# A nanobody against an alphaproteobacterial glycosyl hydrolase

The target was a glycosyl hydrolase from Alphaproteobacteria, possibly a single domain of it.

Target sequence: MPLPEDETINALVSAASLPTRLYAALPSGIWESQDAGVVWSQRSSASALAVAVHPTNADHVVAVTGNGLFESRDGGANWTALARA

Starting nanobody, numbered sequentially along the chain: QVQLVESGGGLVQAGGSLRLSCAVSGRLYSKDVMGWFRQAPGKEREFVATIIVSTGTTLYADSVKGRFTISRDTAKNMVFLQMNSLKIEDTALYYCAVIAFIPLPGTGKYRYYRYWGQGTQVTVSS

A model of the two together, with the target as the first chain:
Amino acid sequence: MPLPEDETINALVSAASLPTRLYAALPSGIWESQDAGVVWSQRSSASALAVAVHPTNADHVVAVTGNGLFESRDGGANWTALARA
Amino acid sequence: QVQLVESGGGLVQAGGSLRLSCAVSGRLYSKDVMGWFRQAPGKEREFVATIIVSTGTTLYADSVKGRFTISRDTAKNMVFLQMNSLKIEDTALYYCAVIAFIPLPGTGKYRYYRYWGQGTQVTVSS
Repeated sequence: MPLPEDETINALVSAASLPTRLYAALPSGIWESQDAGVVWSQRSSASALAVAVHPTNADHVVAVTGNGLFESRDGGANWTALARA
Repeated sequence: QVQLVESGGGLVQAGGSLRLSCAVSGRLYSKDVMGWFRQAPGKEREFVATIIVSTGTTLYADSVKGRFTISRDTAKNMVFLQMNSLKIEDTALYYCAVIAFIPLPGTGKYRYYRYWGQGTQVTVSS
């Protein structure tokens, strides 16, 4: 699916090790693309302000959300709290 | 404000080749992606091939790998799809597309837009 076009992208990052992998932080959550932004999947519904991806592991992601700081090691399929808000 | 005009479609025999062209007008940004999609009758539009503006990194659908090649002429702001070893199942309306991430100046934030051409028909006969 596309990203929501009525939202501002708060952060947009690509994985250095896999430049076709993108993560976007939006008010609607964390969104992930495996094809450089052609198709997107929503990986978290928590309103997101920032996202970062590990330089050598495209599945290792940290997100700043309204619910706190979260880590994923599987490309956003599962999230573990590092710090709750 | 991106406009896209496709050309180069037509009727071709299976096993043949065809080259599609897309003229792109408007401003492109470094995170933008250019590419080709296709839609066969009764099917949803599907991804074919893309190229990232800033890096030139290409990505292909599995169904076209090894047969199709996307390329770009940055001086003329054009994108191409070379289609070789064409099959009957490649018959579709082929769209040029831009997936745009437009920066909001001074903020580090973006707006997301998708731009489509009108399409060019490719028909592969046996």

Every structure and effect on binding described here came from computation, not experiment.

Mutant 1. Two swaps were made in the nanobody's CDR3 loop, Tyr113 to Arg and Arg114 to Lys. Tyr113 had grazed target Glu5, while Arg114 had formed a salt bridge with it and rested on target Pro2. The mutant's affinity was estimated to be higher than the starting design's, and it became the baseline. Arg113 hydrogen-bonded to the target backbone at Glu5, and Lys114 at Val38. These bonds, and added positive charge near an acidic stretch, may have outweighed the lost salt bridge.

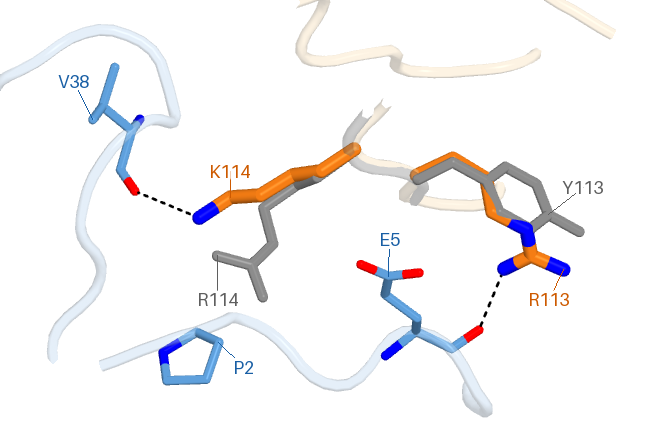
Tyr113 to Arg and Arg114 to Lys, with old side chains gray, new ones orange, and target Pro2, Glu5 and Val38 blue. The close-ups each come from a single predicted structure, whose polar contacts are dashed; a bond that most other predictions lack is treated as absent in the text.

Mutant 2. The swaps were Lys31 to Gly in CDR1 and Lys114 to Leu. The lysines had respectively lain against target Leu12 and bonded to the backbone of target Val38. The predicted effect was much weaker binding, and the baseline stood. No reliable complex emerged, so the cause was uncertain, though the swaps removed two positive charges and the side chain covering Leu12.

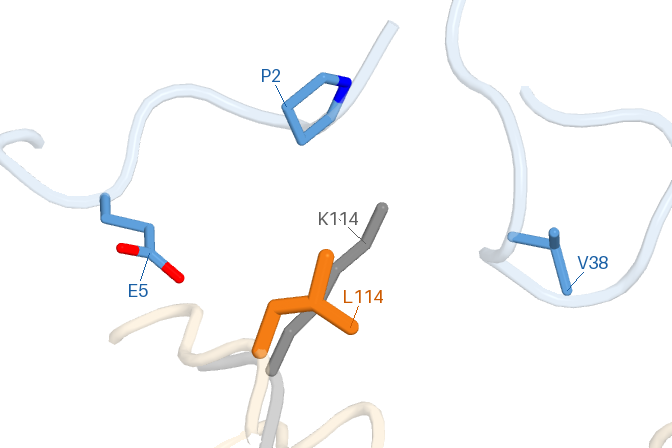
Lys114 to Leu, with target Pro2, Glu5 and Val38.

Mutant 3. Thr50 to Ser in CDR2 accompanied Leu104 to Phe and Tyr112 to Phe in CDR3. Thr50 had brushed target Val38, and Leu104 target Thr8. Tyr112 had packed against target Leu3, Glu5 and Trp40, hydrogen-bonding to Trp40 and the Gly37 backbone. The swaps had essentially no effect on predicted binding and were not kept. Ser50 remained marginal, Phe104 settled against Thr8, and Phe112 kept the packing without the hydrogen bonds. The ring at 112 probably mattered more than its hydroxyl, although Phe104 could have masked a loss.

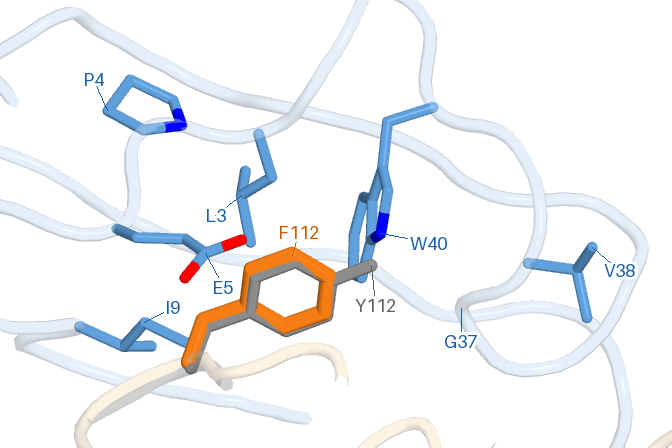
Tyr112 to Phe, with target Leu3, Glu5, Gly37 and Trp40.

Mutant 4. Three CDR3 swaps were combined: Gly108 to Asp, Tyr110 to Gly and Tyr112 to Phe. Gly108 had skimmed target Asn10, and Tyr112 had lain on target Leu3, Glu5 and Trp40. Tyr110 had covered target Ile9 and Leu12 and paired backbone to backbone with Ile9. Following the swaps, the complex showed severely impaired binding in the prediction, and they were dropped. It could not be modelled with confidence. Since Phe112 had been tolerated, suspicion fell on the new negative charge or the flexible glycine replacing a ring.

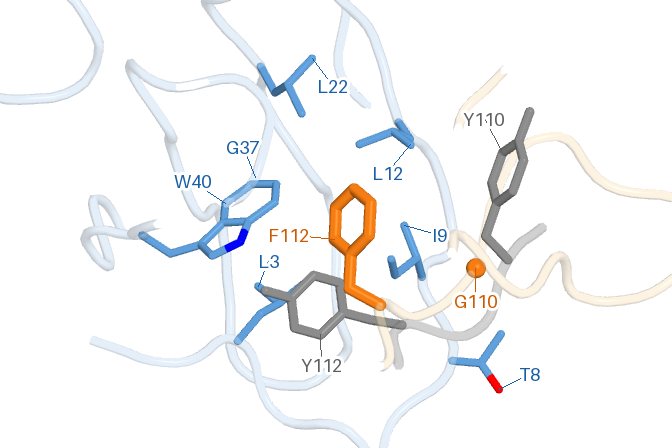
Tyr110 to Gly and Tyr112 to Phe, laid onto the baseline pose, with target Leu3, Ile9, Leu12 and Trp40.

Mutant 5. The CDR3 swaps were Phe101 to Ile and Tyr112 to Trp. Phe101 had nestled among target Ile9, Leu12, Leu22 and Trp40, and Tyr112 had also touched Trp40. Affinity was estimated to be far below the baseline's, and neither swap was retained. The mutant found no dependable pose. Branched isoleucine may have underfilled the hydrophobic patch, or tryptophan may have crowded its edge.

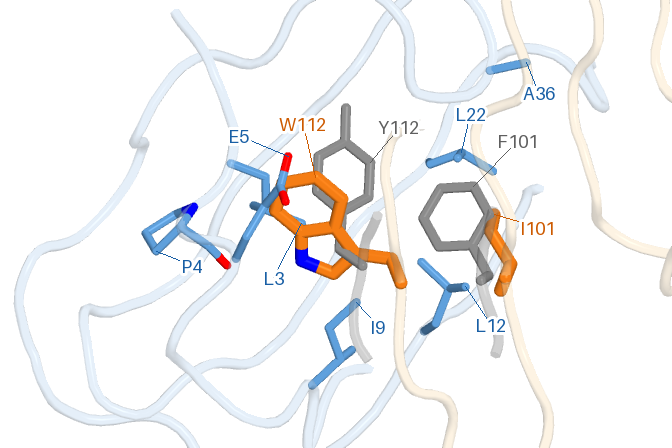
Phe101 to Ile and Tyr112 to Trp, laid onto the baseline pose, with target Leu3, Glu5, Ile9 and Leu12.

Mutant 6. This mutant carried Lys31 to Ala, Phe101 to Leu and Tyr110 to Arg. All three original side chains had touched target Leu12, and both rings had reached target Ile9. The expected result was a large loss of binding, so the baseline remained. No trustworthy structure was obtained. Stripping so much cover from one nonpolar patch was a plausible cause.

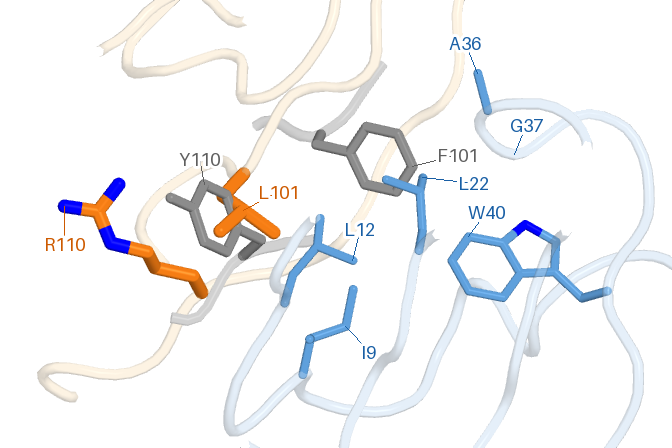
Phe101 to Leu and Tyr110 to Arg, with target Ile9, Leu12, Leu22 and Trp40.

Mutant 7. Each binding loop received one swap: Val33 to Thr, Thr57 to Ile and Lys109 to Arg. Val33 had rested on target Ala36, Thr57 had grazed target Pro19 and Thr20, and Lys109 had packed against target Thr8 and Asn10, hydrogen-bonding to the latter. The swaps improved predicted binding and formed the new baseline. Thr33 loosened its contact, Arg109 preserved the lysine's interactions, and Ile57 packed against Pro19. Nonpolar contact with the proline ring was a likely contributor, though it was not tested alone.

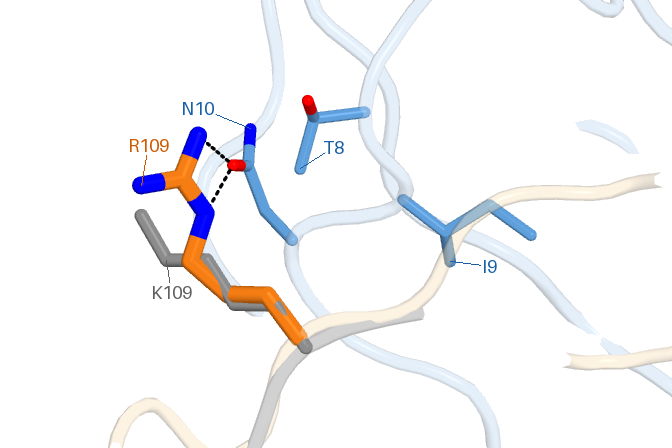
Lys109 to Arg, with target Thr8, Ile9 and Asn10.

Mutant 8. The swaps were Gly108 to Ala, at the fringe of target Asn10, and Tyr112 to Leu, where the tyrosine had engaged target Leu3, Glu5, Gly37 and Trp40. The modelled complex then showed greatly impaired binding, and the mutant was discarded. Ala108 added little, and Leu112 reached only Leu3. The binder's Arg109 and Arg111 each lost a hydrogen bond, suggesting that the missing ring or the less flexible residue 108 had disturbed the loop.

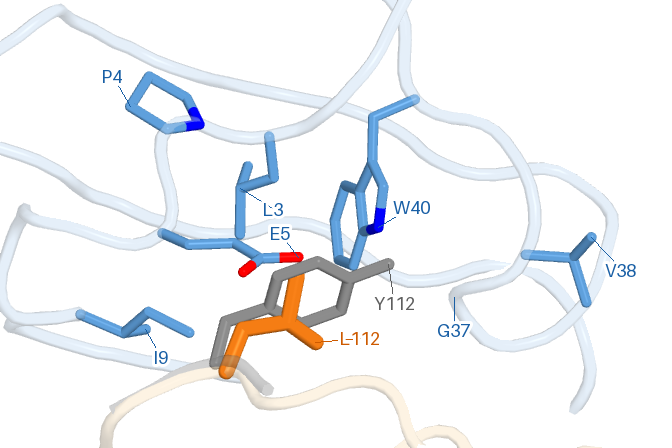
Tyr112 to Leu, with target Leu3, Glu5, Gly37 and Trp40.

Mutant 9. Thr50 to Arg was paired with Arg113 to Trp. In the current baseline, Thr50 had packed against target Val38, and Arg113 had only brushed target Glu5. Estimated affinity fell far below that of the baseline, which was kept. No convincing binding mode was found. A long, charged side chain may not have fitted beside Val38, and tryptophan removed a positive charge near Glu5.

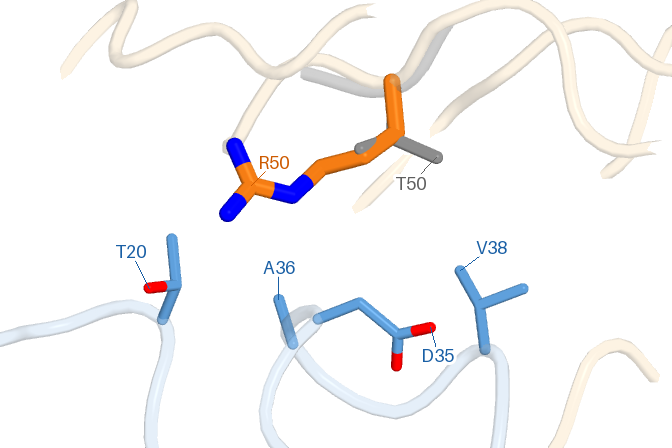
Thr50 to Arg, laid onto the baseline pose, with target Thr20, Asp35, Ala36 and Val38.

Mutant 10. Neighboring CDR3 residues were changed, Tyr110 to Ile and Arg111 to Tyr. Tyr110 had covered target Ile9 and Leu12, while Arg111 had lain on target Thr8 and bonded to the backbone of target Glu5 and Glu7. Binding was predicted to become weaker, and the swaps were set aside. Ile110 retained both the packing and the backbone bond to Ile9. Tyr111 kept the Thr8 contact but neither hydrogen bond, making the loss of arginine's multiple donors the likelier explanation.

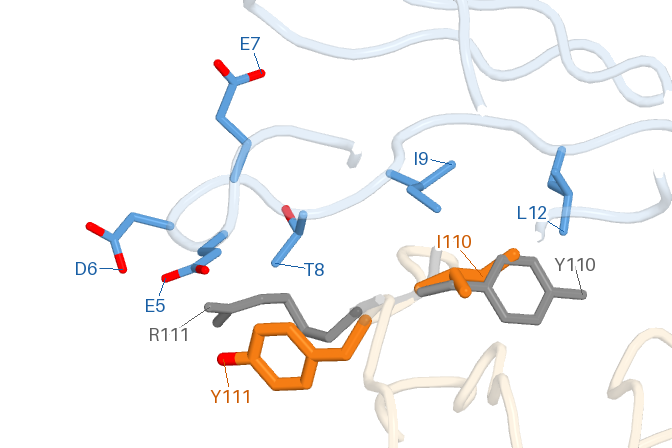
Tyr110 to Ile and Arg111 to Tyr, with target Glu5, Glu7, Thr8, Ile9 and Leu12.

Mutant 11. The swaps were Arg109 to Asn and Arg111 to Lys. Both arginines had touched target Thr8, the first also bonding to target Asn10 and the second to the Glu5 and Glu7 backbone. The pair weakened predicted binding and was not adopted. The shorter Asn109 no longer reached Asn10, and Lys111 merely skimmed target residues 5 to 9. Positive charge alone apparently could not reproduce the bonds of arginine's guanidinium group.

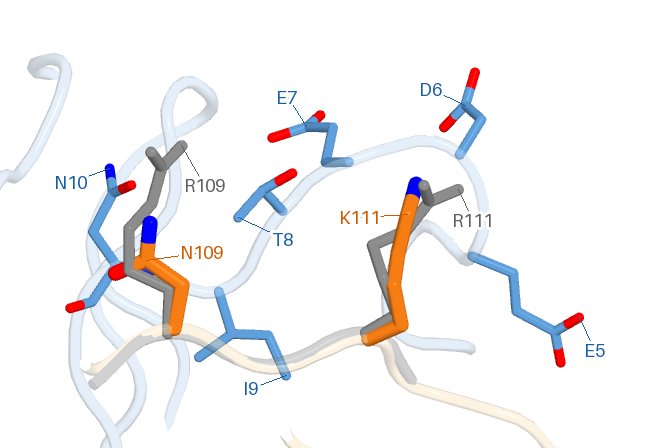
Arg109 to Asn and Arg111 to Lys, with target residues Glu5 through Asn10.

Mutant 12. Arg109 to Lys, Arg111 to Glu and Lys114 to Asp were made together. The arginines had held target Asn10 and the Glu5 and Glu7 backbone, while Lys114 had lightly touched Glu5. Afterward, computed binding was badly impaired, and the baseline stayed. The model gave no settled pose. Lys109 had served in earlier baselines, so repulsion between the two new carboxylates and the target's Glu5, Asp6 and Glu7 was the more probable cause.

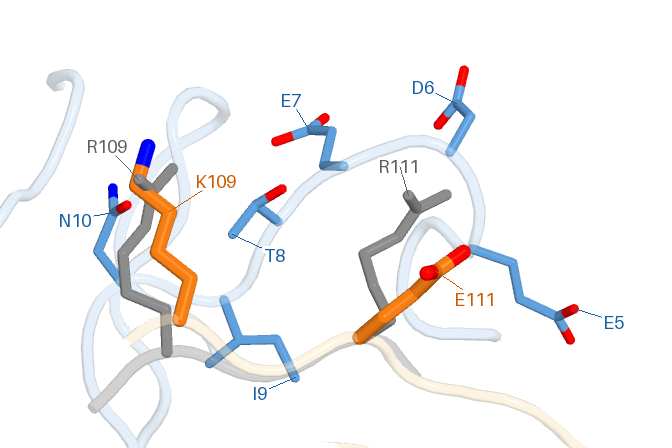
Arg109 to Lys and Arg111 to Glu, laid onto the baseline pose, with target residues Glu5 through Asn10.

Mutant 13. Leu59 to Gly in CDR2 was combined with Tyr112 to Phe. Leu59 had rested on target Thr20 and Asp35, and Tyr112 had engaged target Leu3, Glu5, Gly37 and Trp40. The mutant's affinity was estimated to be lower than the baseline's, and it was rejected. Gly59 made no lasting contact, and Phe112 touched only Leu3 and Glu5. Given mutant 3, the missing leucine seemed the larger cost, although Phe112 could have contributed.

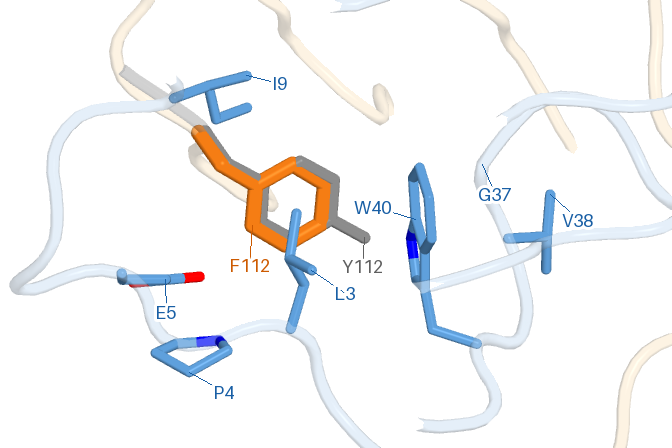
Tyr112 to Phe, with target Leu3, Glu5, Gly37 and Trp40.

Mutant 14. The swaps were Tyr110 to Asp, over target Ile9 and Leu12, and Arg111 to Lys, where the arginine had bonded to the target's Glu5 and Glu7 backbone. The computed effect was weaker binding, and the baseline was unchanged. Asp110 kept the backbone pairing and packing with Ile9 but left Leu12, and Lys111 again made only glancing contacts. A short, charged side chain probably suited the nonpolar patch poorly, though either swap could explain the decline.

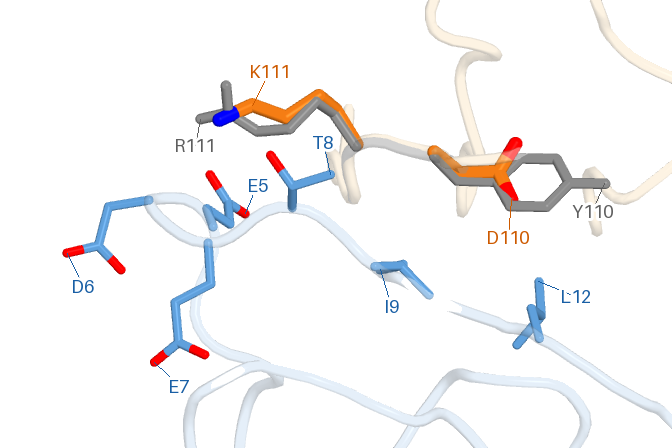
Tyr110 to Asp and Arg111 to Lys, with target Glu5, Glu7, Ile9 and Leu12.

Mutant 15. Arg109 to Lys was joined by Lys114 to Val. Arg109 had engaged target Thr8 and Asn10, and Lys114 had grazed target Glu5. The swaps sharply weakened modelled binding and were abandoned. Lys109 kept the arginine's contacts, and the Val114 backbone bonded to Glu5. However, the binder's Arg111 exchanged its two bonds to the target backbone for one to Thr8. Losing the charge at 114, or introducing a branched residue there, may have shifted the loop.

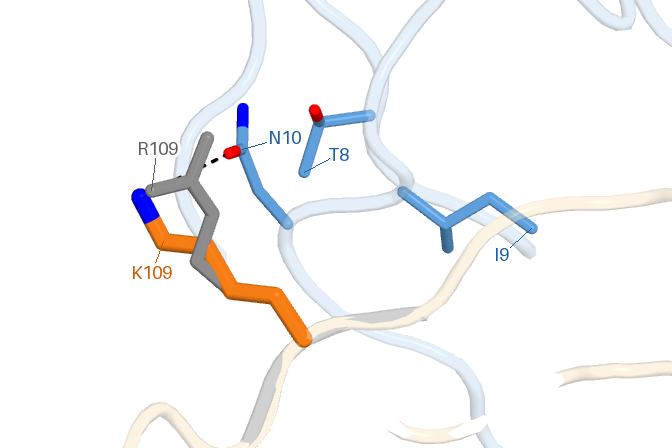
Arg109 to Lys, with target Thr8, Ile9 and Asn10.

Mutant 16. The swaps were Ile52 to Pro in CDR2, Tyr110 to Leu and Tyr112 to Arg. Ile52 had touched target Ala36, Tyr110 target Ile9 and Leu12, and Tyr112 target Leu3, Glu5, Gly37 and Trp40. With these changes the complex was predicted to bind far less well, and none was kept. Its arrangement was too uncertain to interpret. Proline may have distorted CDR2, while CDR3 lost two aromatic rings.

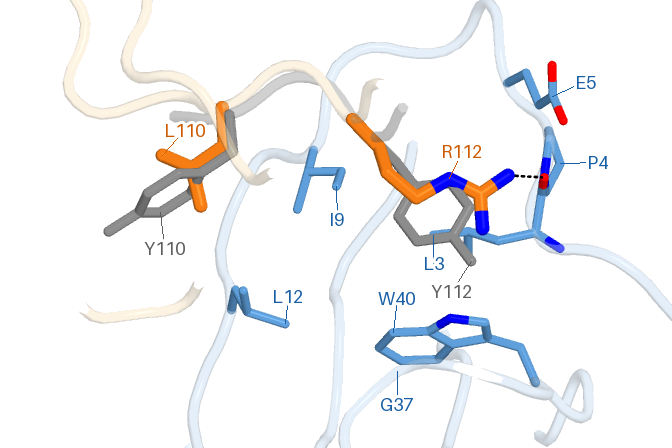
Tyr110 to Leu and Tyr112 to Arg, with target Leu3, Ile9, Leu12 and Trp40.

Mutant 17. Ile52 to Met was combined with Ile99 to Arg in CDR3. The isoleucines had packed against target Ala36 and Gly37, respectively. Affinity was estimated to be much higher than the baseline's, and this mutant replaced it. Met52 spanned target Pro19 and Ala36, and Arg99 lay against target Val38. The binder's Phe101 traded target Leu22 for Leu3, and Tyr112 lost both hydrogen bonds. Methionine's reach and arginine's charge near an acidic surface may both have helped, but the contacts did not fully explain so large a gain.

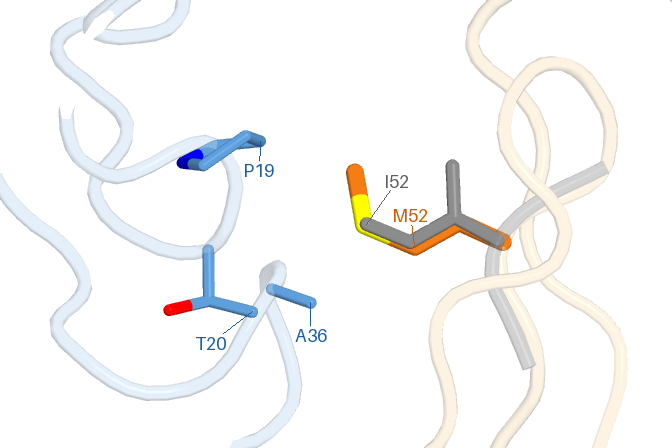
Ile52 to Met, with target Pro19, Thr20 and Ala36.

Mutant 18. The swaps were Lys31 to Ile, against target Leu12, and Arg99 to His, against target Val38. Binding was expected to weaken, and the baseline was retained. Both new residues kept those contacts, and His99 added a hydrogen bond to the target's Gly37 backbone. Elsewhere, the binder's Phe101 left target Leu3, and Lys114 lost a backbone bond to target Glu5. These losses, or the removal of two positive charges, perhaps outweighed the new contacts.

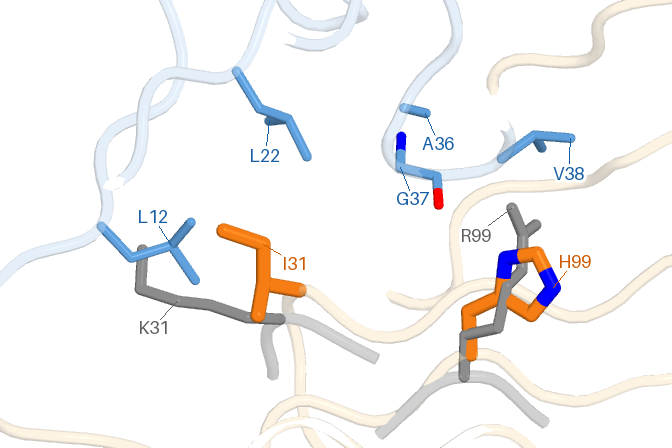
Lys31 to Ile and Arg99 to His, with target Leu12, Gly37 and Val38.

Mutant 19. Arg99 to Tyr was paired with Arg113 to Val. Arg99 had lain on target Val38, and Arg113 had bonded to the backbone of target Glu5. The swaps greatly weakened predicted binding and were not carried forward. Tyr99 packed against target Gly37 and Val38, but Val113 scarcely touched Glu5. The binder's Phe101, Arg111 and Lys114 also lost contacts with target Leu3, Thr8 and Glu5, respectively. Extra packing apparently could not compensate for two fewer charges and a looser hold on that segment.

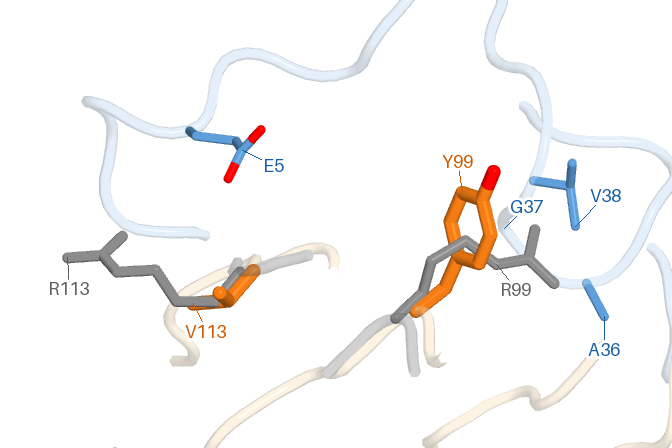
Arg99 to Tyr and Arg113 to Val, with target Glu5, Gly37 and Val38.

The best design was mutant 17, which had a confidently modelled interface and was predicted to bind far better than the starting nanobody. It carried Val33 to Thr, Ile52 to Met, Thr57 to Ile, Ile99 to Arg, Lys109 to Arg, Tyr113 to Arg and Arg114 to Lys.

Final sequence: QVQLVESGGGLVQAGGSLRLSCAVSGRLYSKDTMGWFRQAPGKEREFVATIMVSTGITLYADSVKGRFTISRDTAKNMVFLQMNSLKIEDTALYYCAVRAFIPLPGTGRYRYRKYWGQGTQVTVSS

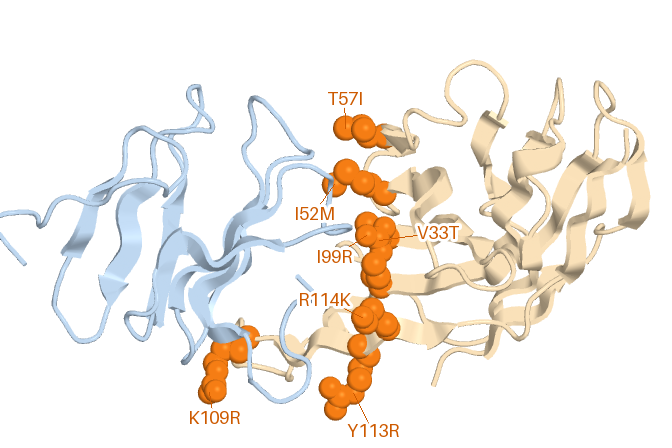
The final complex, with the target pale blue, the binder pale orange, and side chains that differ from the start as orange spheres.

The predictions favored a positively charged CDR3 running along the target's acidic N-terminal segment. Binder Arg111 and Arg113 bonded to the target's Glu5 backbone, Lys114 also met Glu5, and Arg109 held Asn10. Binder Tyr110 paired with the target's Ile9 backbone, while Phe101, Tyr110 and Tyr112, aided by Lys31, covered the patch formed by target Leu3, Ile9, Leu12 and Trp40. Aromatic rings were preferred there, although the hydroxyl at 112 appeared dispensable. On the neighboring target loops, the models favored sizeable nonpolar side chains at binder positions 52, 57 and 59, against Pro19, Thr20, Asp35 and Ala36, with framework Phe47 and Arg99 on Val38.

They disfavored acidic residues in CDR3, loss of positive charge at binder positions 31, 99, 113 or 114, any tested substitute for Arg111, and glycine in place of a packing side chain. Because every mutant combined swaps, these preferences remained inferences about individual positions.